User: The target is a SitI3 family protein from Nostocales.

Target sequence: MALSYGLELETDLSPKQVLQILAQKLDLKWQQETLHGSGVMINSHIEDADDQLLFAEKFAYQPSVLVGFRVNPNQDFEQGMRTMIRSCMDLLTQIKGNAVLLFNYETLVFQRINHELIFNQEMCEPWIQAEMTNLNLPYKLQSLVSPFL

Starting antibody, VH and VL, each chain numbered sequentially: VH: DVQLQESGPSLVKPSQTLSLTCSVTGDSKSIVEWSWIRKFPGNRLEYMGYVDDYGWTFYNPSLKSRISITRDTSKNQYYLDLNSVTTEDTATYYCANTLFYYWGQGTLVTVSA VL: DIVLTQSPATLSVTPGNSVSLSCRASQSAGLLLHWYQQKSHESPRLLIKAVSYRLSGIPSRFSGSGSGTDFTLSINSVETEDFGMYFCQQMKGALMTFGGGTKLEIK

Nobody has measured binding here; both the structures and the effects discussed are a prediction model's output.

Round one pairs VH D52S, in CDR-H2, with VL A50G, in CDR-L2. Asp52 packs on the target's Arg70 and forms a salt bridge with it, while Ala50 only grazes the target's Leu149. How does the pair fare?

Reply: It is disfavored by the calculation, so the starting design remains the template. Ser52 and Gly50 both end up without a steady target contact, and VH Glu33 stops packing on Arg70, though VL Ala94 gains contact with the target's Pro73. A likely reason is charge: serine is neutral and cannot replace aspartate's salt bridge to arginine.

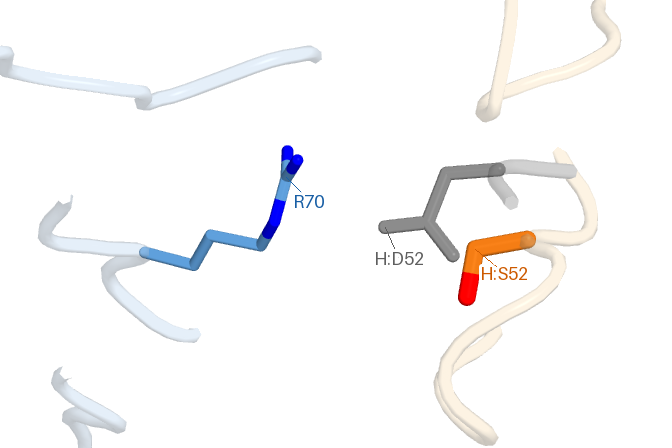
VH D52S beside the target's Arg70, with the old side chain in gray, the new one in orange and the target in blue. Dashes in these pictures mark polar contacts in a single prediction; some don't hold up in repeat predictions, and the text doesn't count them.

User: Next come two CDR-H2 mutations in VH, Y50E and F58H. Tyr50 packs on the target's Met1, and Phe58 packs on its Pro73. What happens?

Reply: Predicted affinity is much lower, and the template is unchanged. Yet the contacts look busy: Glu50 still packs on Met1 and hydrogen-bonds to the backbone of the target's Ala2, while His58 keeps Pro73 and hydrogen-bonds to the backbone of Met1. VH Tyr47 gains a bond to that backbone too, and VH Glu33 loses its bond to Ala2's. These contacts don't explain so large a drop.

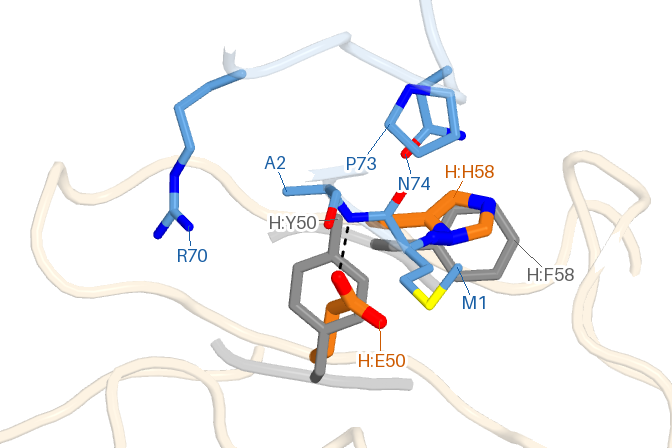
VH Y50E and F58H near the target's Met1, Ala2, Arg70, Pro73 and Asn74.

User: Now VH F58L, with L99F in CDR-H3. Phe58 sits on the target's Pro73 and Leu99 on its Asn104. Does the swap of shapes matter?

Reply: The modelled interface deteriorates badly, and neither mutation is carried forward. The model cannot place Leu58 or Phe99 with any certainty, so there are no new contacts to read. Both residues stay hydrophobic, so loss of hydrophobic character is not an obvious cause, and the pair can't be split.

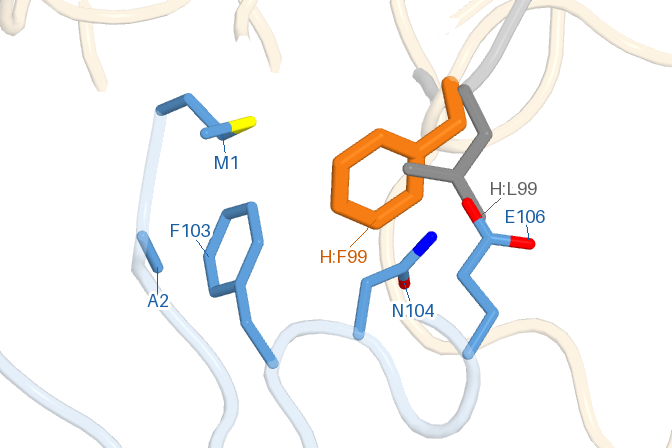
VH L99F near the target's Met1, Ala2, Phe103, Asn104 and Glu106.

User: The next round changes two neighbors in CDR-H1 of VH: V32I and E33D. Val32 has no steady target contact. Glu33 packs on the target's Ala2 and Arg70, hydrogen-bonds to Ala2's backbone and makes a salt bridge with Arg70.

Reply: This pair is expected to be a stronger binder, and both mutations enter the template. Ile32 makes slight contact with the target's Ser4 and Arg70. Asp33 keeps the salt bridge but gives up the rest of glutamate's contacts. Aspartate preserves the negative charge facing Arg70, which fits the result, but the contact list gets shorter, so it doesn't account for the gain.

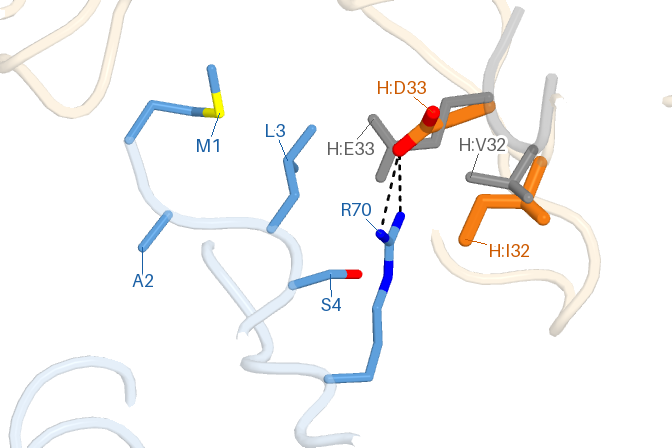
VH V32I and E33D near the target's Met1, Ala2, Leu3, Ser4 and Arg70.

User: On that new template, VH L99A joins VL K49R, a framework position. Leu99 packs on the target's Asn104; Lys49 packs on its Leu149 and forms a salt bridge with its Glu106.

Reply: The modelled interaction gets weaker, and the template stands. Arg49 preserves both of lysine's contacts and also packs on Glu106, as expected from a residue of the same charge. Ala99 has only faint contact with Met1 and Asn104, and VL Ala94 gains Pro73. The smaller side chain at 99 may cost something, but the pairing leaves that open.

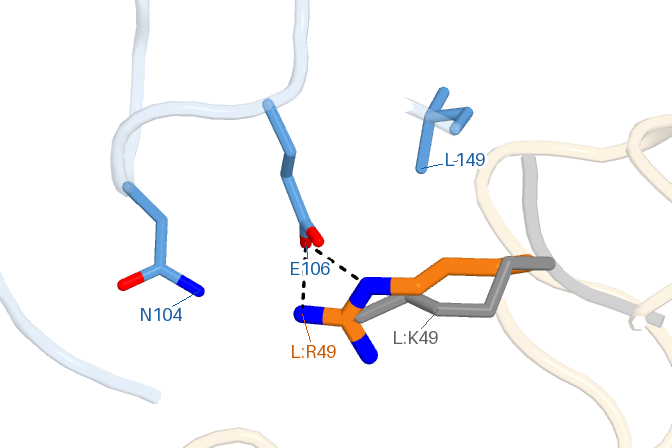
VL K49R near the target's Asn104, Glu106 and Leu149.

User: What about VH S30N in CDR-H1 with VH T98G in CDR-H3? In the current template, neither Ser30 nor Thr98 holds a steady target contact.

Reply: Predicted affinity is higher, and the template now includes both. Asn30 still touches nothing steadily, and Gly98 brushes Met1. The larger change is next door: VH Asp33 trades its salt bridge with Arg70 for packing on Met1 and Ala2 and a hydrogen bond to Ala2's backbone. VH Asp52 stops packing on Arg70 but stays salt-bridged to it. Perhaps glycine's small size leaves room for this shift.

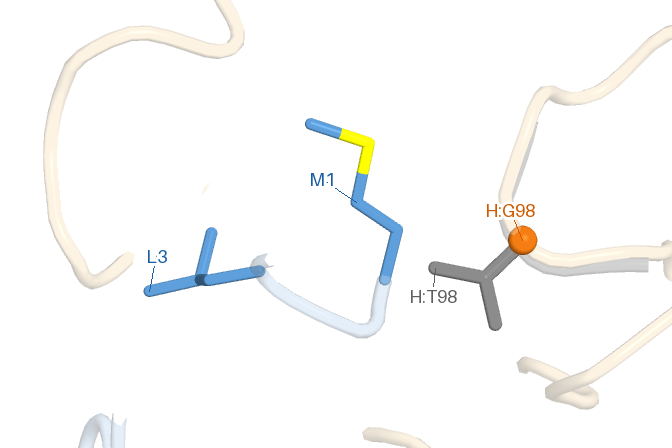
VH T98G near the target's Met1 and Leu3.

User: Back to CDR-H2 of VH, with Y50H and D53R. Tyr50 now packs on Met1 and Ala2 and hydrogen-bonds to Met1's backbone; Asp53 has a salt bridge with the target's Arg70.

Reply: The calculation strongly disfavors this pair, and the template stays put. His50 retains the hydrogen bond and the Met1 packing but loses Ala2. Arg53 has no steady contact. VH Asp33 also lets go of Met1, while VH Ile32 picks up the target's Tyr105. The probable problem is like charges: an arginine replaces an aspartate that was paired with Arg70.

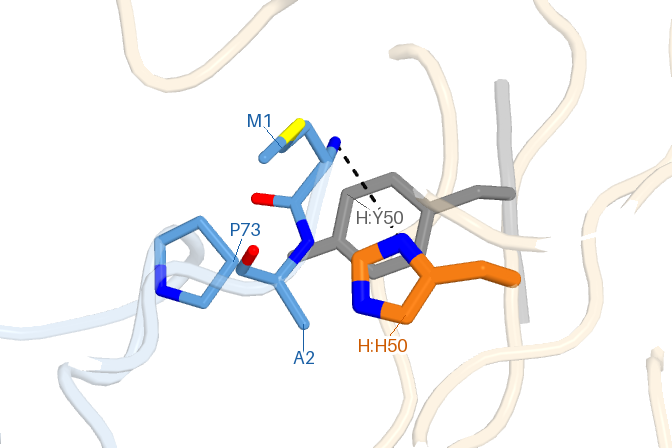
VH Y50H near the target's Met1, Ala2 and Pro73.

User: One mutation per chain next: VH D52Q and VL K92R, the latter in CDR-L3. Asp52 is salt-bridged to the target's Arg70. Lys92 packs on the target's Glu125 and is salt-bridged to it.

Reply: This is expected to be a much weaker binder, so nothing is carried forward. The model is unsure where either new side chain goes. Glutamine has no charge to offer Arg70, a plausible cost that also fits D52S. Arginine keeps lysine's positive charge, so charge alone gives no reason to fault K92R.

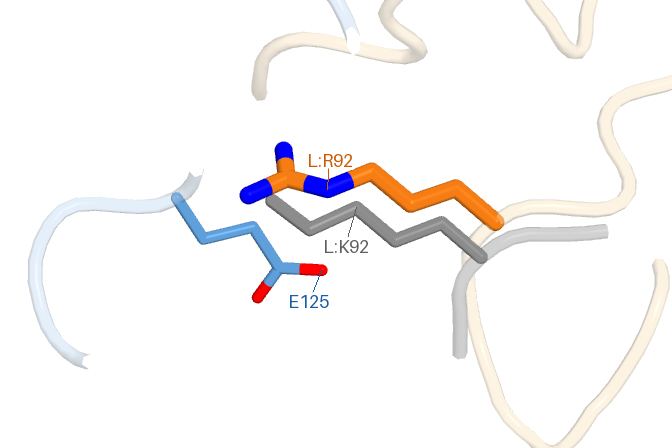
VL K92R near the target's Glu125.

User: Then VH D33G and G98K, both at positions already altered. Asp33 packs on Met1 and Ala2 and hydrogen-bonds to Ala2's backbone; Gly98 barely reaches Met1.

Reply: The modelled interface is far poorer, and the template remains as it was. Gly33 has no steady contact. Lys98 packs on Ala2, but VH Tyr47 and Tyr50 both lose their hydrogen bonds to Met1's backbone. Glycine has no side chain with which to replace aspartate's contacts, which probably contributes; the bulkier, charged residue at 98 may too.

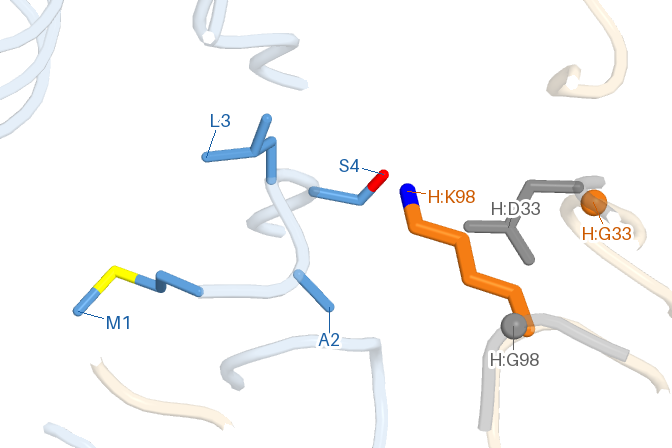
VH D33G and G98K near the target's Met1, Ala2, Leu3 and Ser4.

User: How about VH Y54L in CDR-H2 with L99G in CDR-H3? Tyr54 packs on the target's Met41 and Arg70, and Leu99 on its Asn104.

Reply: Predicted affinity is essentially unchanged, so the template is kept. Leu54 packs on the same two residues, plausibly because it too is large and nonpolar. Gly99 loses Asn104 and just touches Met1. VH Tyr50 drops its hydrogen bond to Met1's backbone, and VL Lys92 no longer packs on Glu125.

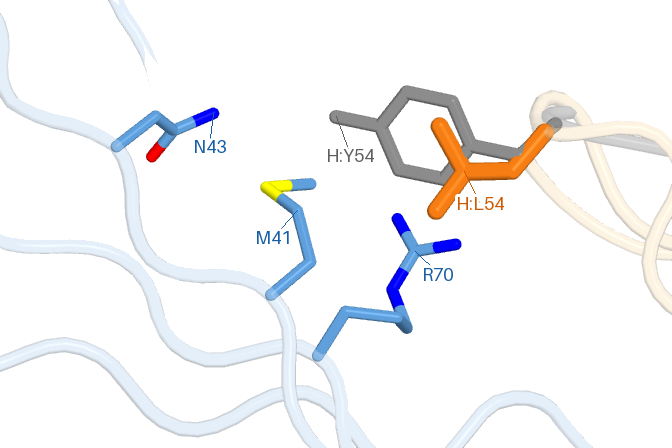
VH Y54L near the target's Met41, Asn43 and Arg70.

User: Now VH Y50D, with Y101K in CDR-H3. Tyr50 packs on Met1 and Ala2 and hydrogen-bonds to Met1's backbone. Tyr101 packs on the target's Glu106 and hydrogen-bonds to it.

Reply: The modelled interaction becomes much weaker, and neither mutation is adopted. Asp50 keeps only Met1, and Lys101 finds no steady partner. VH Asp33 swings back to a salt bridge with Arg70, losing Ala2, while VH Asp53 loses its own bridge there and VH Ile32 packs on Arg70. Lysine's charge could suit Glu106, but it lacks tyrosine's ring and hydroxyl, a likely part of the loss.

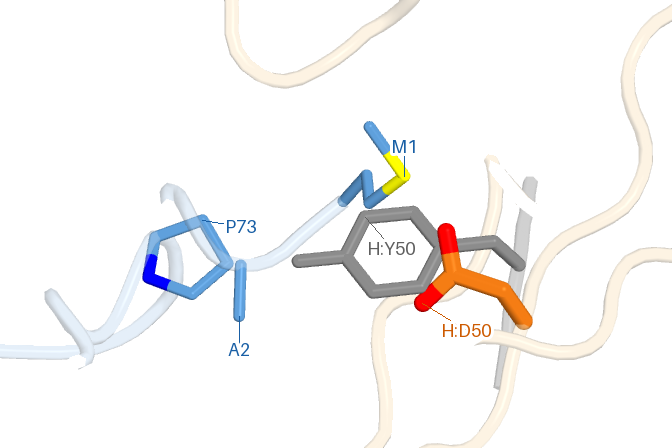
VH Y50D near the target's Met1, Ala2 and Pro73.

User: Two charged residues come next in VH: Y54D and L99R. Tyr54 covers Met41 and Arg70, while Leu99 packs on Asn104.

Reply: The pair is disfavored, though less severely than the last, and the template holds. Asp54 forms a salt bridge with Arg70, and Arg99 forms one with Glu106 while still packing on Asn104. Against that, Met41 is lost, as are VH Tyr50's hydrogen bond to Met1's backbone and VL Lys92's packing on Glu125. Small, charged aspartate is probably a poor match for nonpolar Met41.

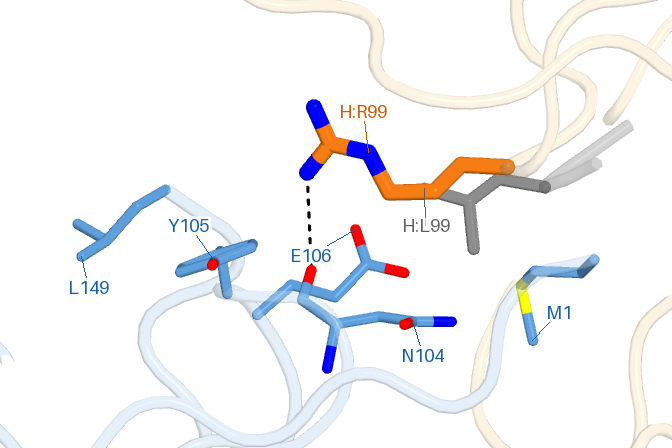
VH L99R near the target's Met1, Asn104, Tyr105, Glu106 and Leu149.

User: CDR-H2 of VH again, with Y50T and Y54F. Tyr50 has its Met1 and Ala2 packing plus the bond to Met1's backbone; Tyr54 still packs on Met41 and Arg70.

Reply: A much weaker binder is expected, and the template doesn't change. Thr50 packs on Met1 alone, whereas Phe54 keeps both of tyrosine's packing partners. VH Asp33 loses Met1, VH Phe58 gains the target's Asn74, and VH Asp53 loses its salt bridge with Arg70. That lost charge pair may matter, but which mutation disturbs it is unclear.

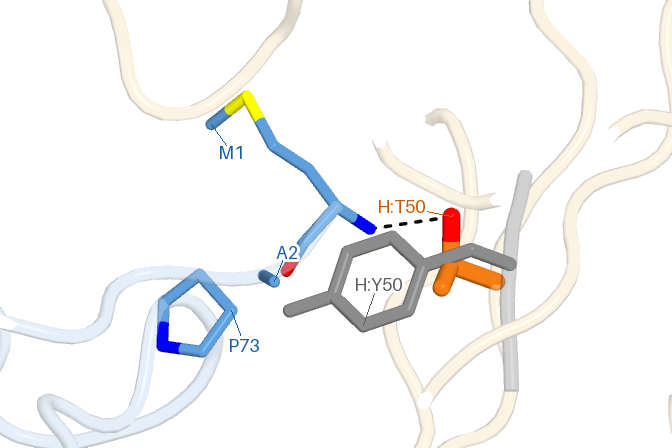
VH Y50T near the target's Met1, Ala2 and Pro73.

User: VH Y101K returns, this time with VL Y53H in CDR-L2. Tyr101 has its packing and hydrogen bond with Glu106. Tyr53 packs on the target's Ser146 and Leu149 and hydrogen-bonds to Ser146's backbone.

Reply: Predicted affinity drops sharply, and the template survives intact. Lys101 is again without a steady contact. His53 holds Leu149 but loses Ser146 entirely, and VL Ala50 newly packs on Leu149. As before, lysine can't supply tyrosine's aromatic surface, a plausible cost at 101; histidine's share can't be separated.

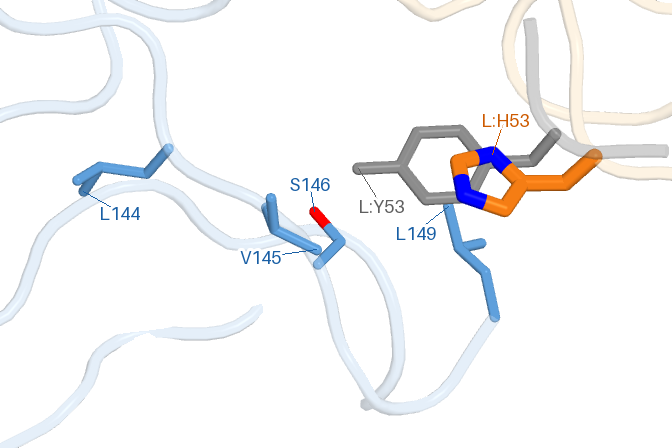
VL Y53H near the target's Leu144, Val145, Ser146 and Leu149.

User: Next, VH F100G in CDR-H3 and VL A94P in CDR-L3. Neither Phe100 nor Ala94 has a steady target contact.

Reply: The modelled interface improves, and both mutations join the template. Gly100 still makes no steady contact, but Pro94 packs on the target's Pro73 and Phe77. VH Leu99 adds packing on Glu106, and VL Lys92 keeps its salt bridge with Glu125 while losing the packing. Proline's larger nonpolar surface probably helps beside Pro73 and Phe77, though F100G may contribute as well.

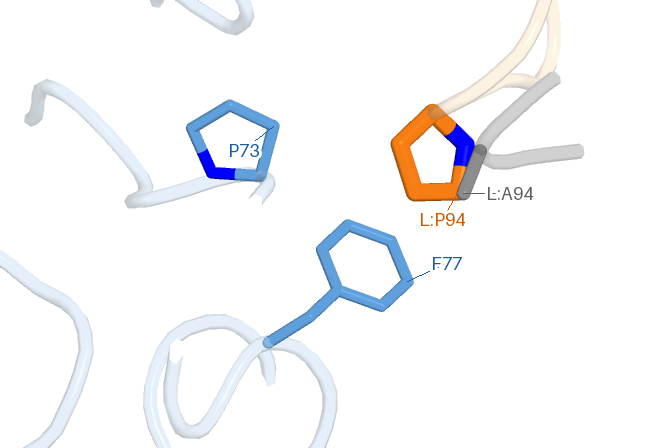
VL A94P near the target's Pro73 and Phe77.

User: On this template, try VH Y50T once more, now with VL P94L. Tyr50 packs on Met1 and Ala2; Pro94 packs on Pro73 and Phe77.

Reply: The calculation sees almost no difference, so the template is retained. Thr50 packs on Met1 and hydrogen-bonds to its backbone. Leu94 keeps both of proline's partners, as another nonpolar residue might. VH Ile32 gains Ala2, while VH Tyr47 loses its bond to Met1's backbone and VH Leu99 its packing on Glu106.

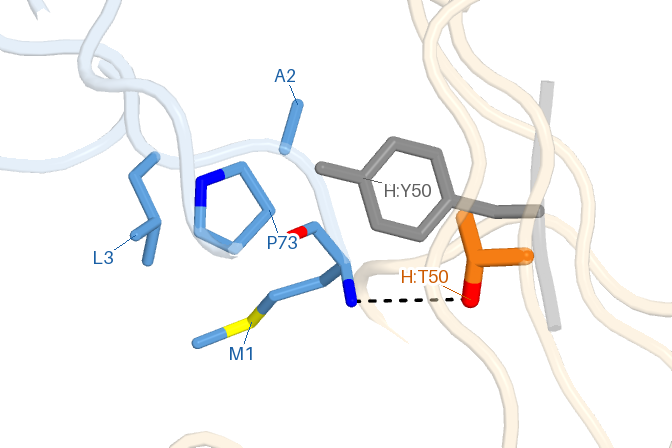
VH Y50T near the target's Met1, Ala2, Leu3 and Pro73.

User: Which design is the overall best, and how does it compare with the start?

Reply: It is the template set by F100G and A94P. It carries VH S30N, V32I, E33D, T98G and F100G, plus VL A94P, and its predicted affinity is far higher than the starting design's.

Final antibody, VH and VL, numbered the same way: VH: DVQLQESGPSLVKPSQTLSLTCSVTGDSKNIIDWSWIRKFPGNRLEYMGYVDDYGWTFYNPSLKSRISITRDTSKNQYYLDLNSVTTEDTATYYCANGLGYYWGQGTLVTVSA VL: DIVLTQSPATLSVTPGNSVSLSCRASQSAGLLLHWYQQKSHESPRLLIKAVSYRLSGIPSRFSGSGSGTDFTLSINSVETEDFGMYFCQQMKGPLMTFGGGTKLEIK

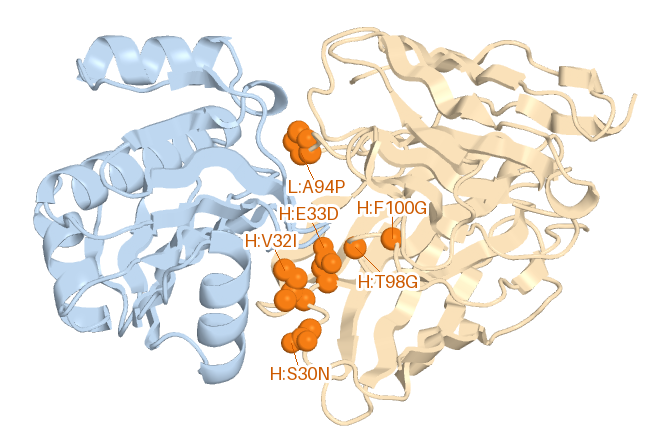
The whole final complex, with the target in pale blue, the binder in pale orange and the side chains that differ from the start as orange spheres.

User: So what does this target want from a binder?

Reply: Every round changes two residues at once, so these are leanings in the predictions, not isolated effects.

Around the target's Arg70, they favor acids at VH 52 and 53. Both neutral replacements at 52 and the arginine at 53 sit in weaker pairs. VH 33 also favors an acid: aspartate arrives in an improved pair and ends up holding Met1 and Ala2, while glycine there accompanies a large loss. Close by, VH 98 seems to suit a small residue, with glycine in a better pair and lysine in a much worse one.

VH 54 favors a large nonpolar surface over Met41: leucine is tolerated and aspartate is not, although phenylalanine falls in a poor pair. Phe58 on Pro73 is best kept, since both its replacements come with large losses. VH 50 is less certain. Glutamate, histidine and aspartate all appear in much weaker pairs, but threonine appears once in a poor pair and once in a neutral one.

Facing Glu106, the predictions favor tyrosine at VH 101, where lysine does badly twice, and a basic residue at VL 49. VH 99 gives mixed signals: glycine is tolerated, while alanine, phenylalanine and arginine sit in weaker pairs. In VL, Lys92 pairs with Glu125 and Tyr53 covers Ser146 and Leu149; the one replacement tried at each comes with a large loss. VL 94 favors a nonpolar side chain against Pro73 and Phe77, with proline and leucine about equal.

VH Trp56, on Met41, Arg70 and Asn72, and VL Leu31 and Leu32, on Phe103, Glu122 and Met123, are never varied, so their contacts alone argue for keeping them bulky and nonpolar. Above all, avoid placing positive charge near Arg70, removing the acids that face it, or assuming that a new salt bridge repays lost nonpolar packing.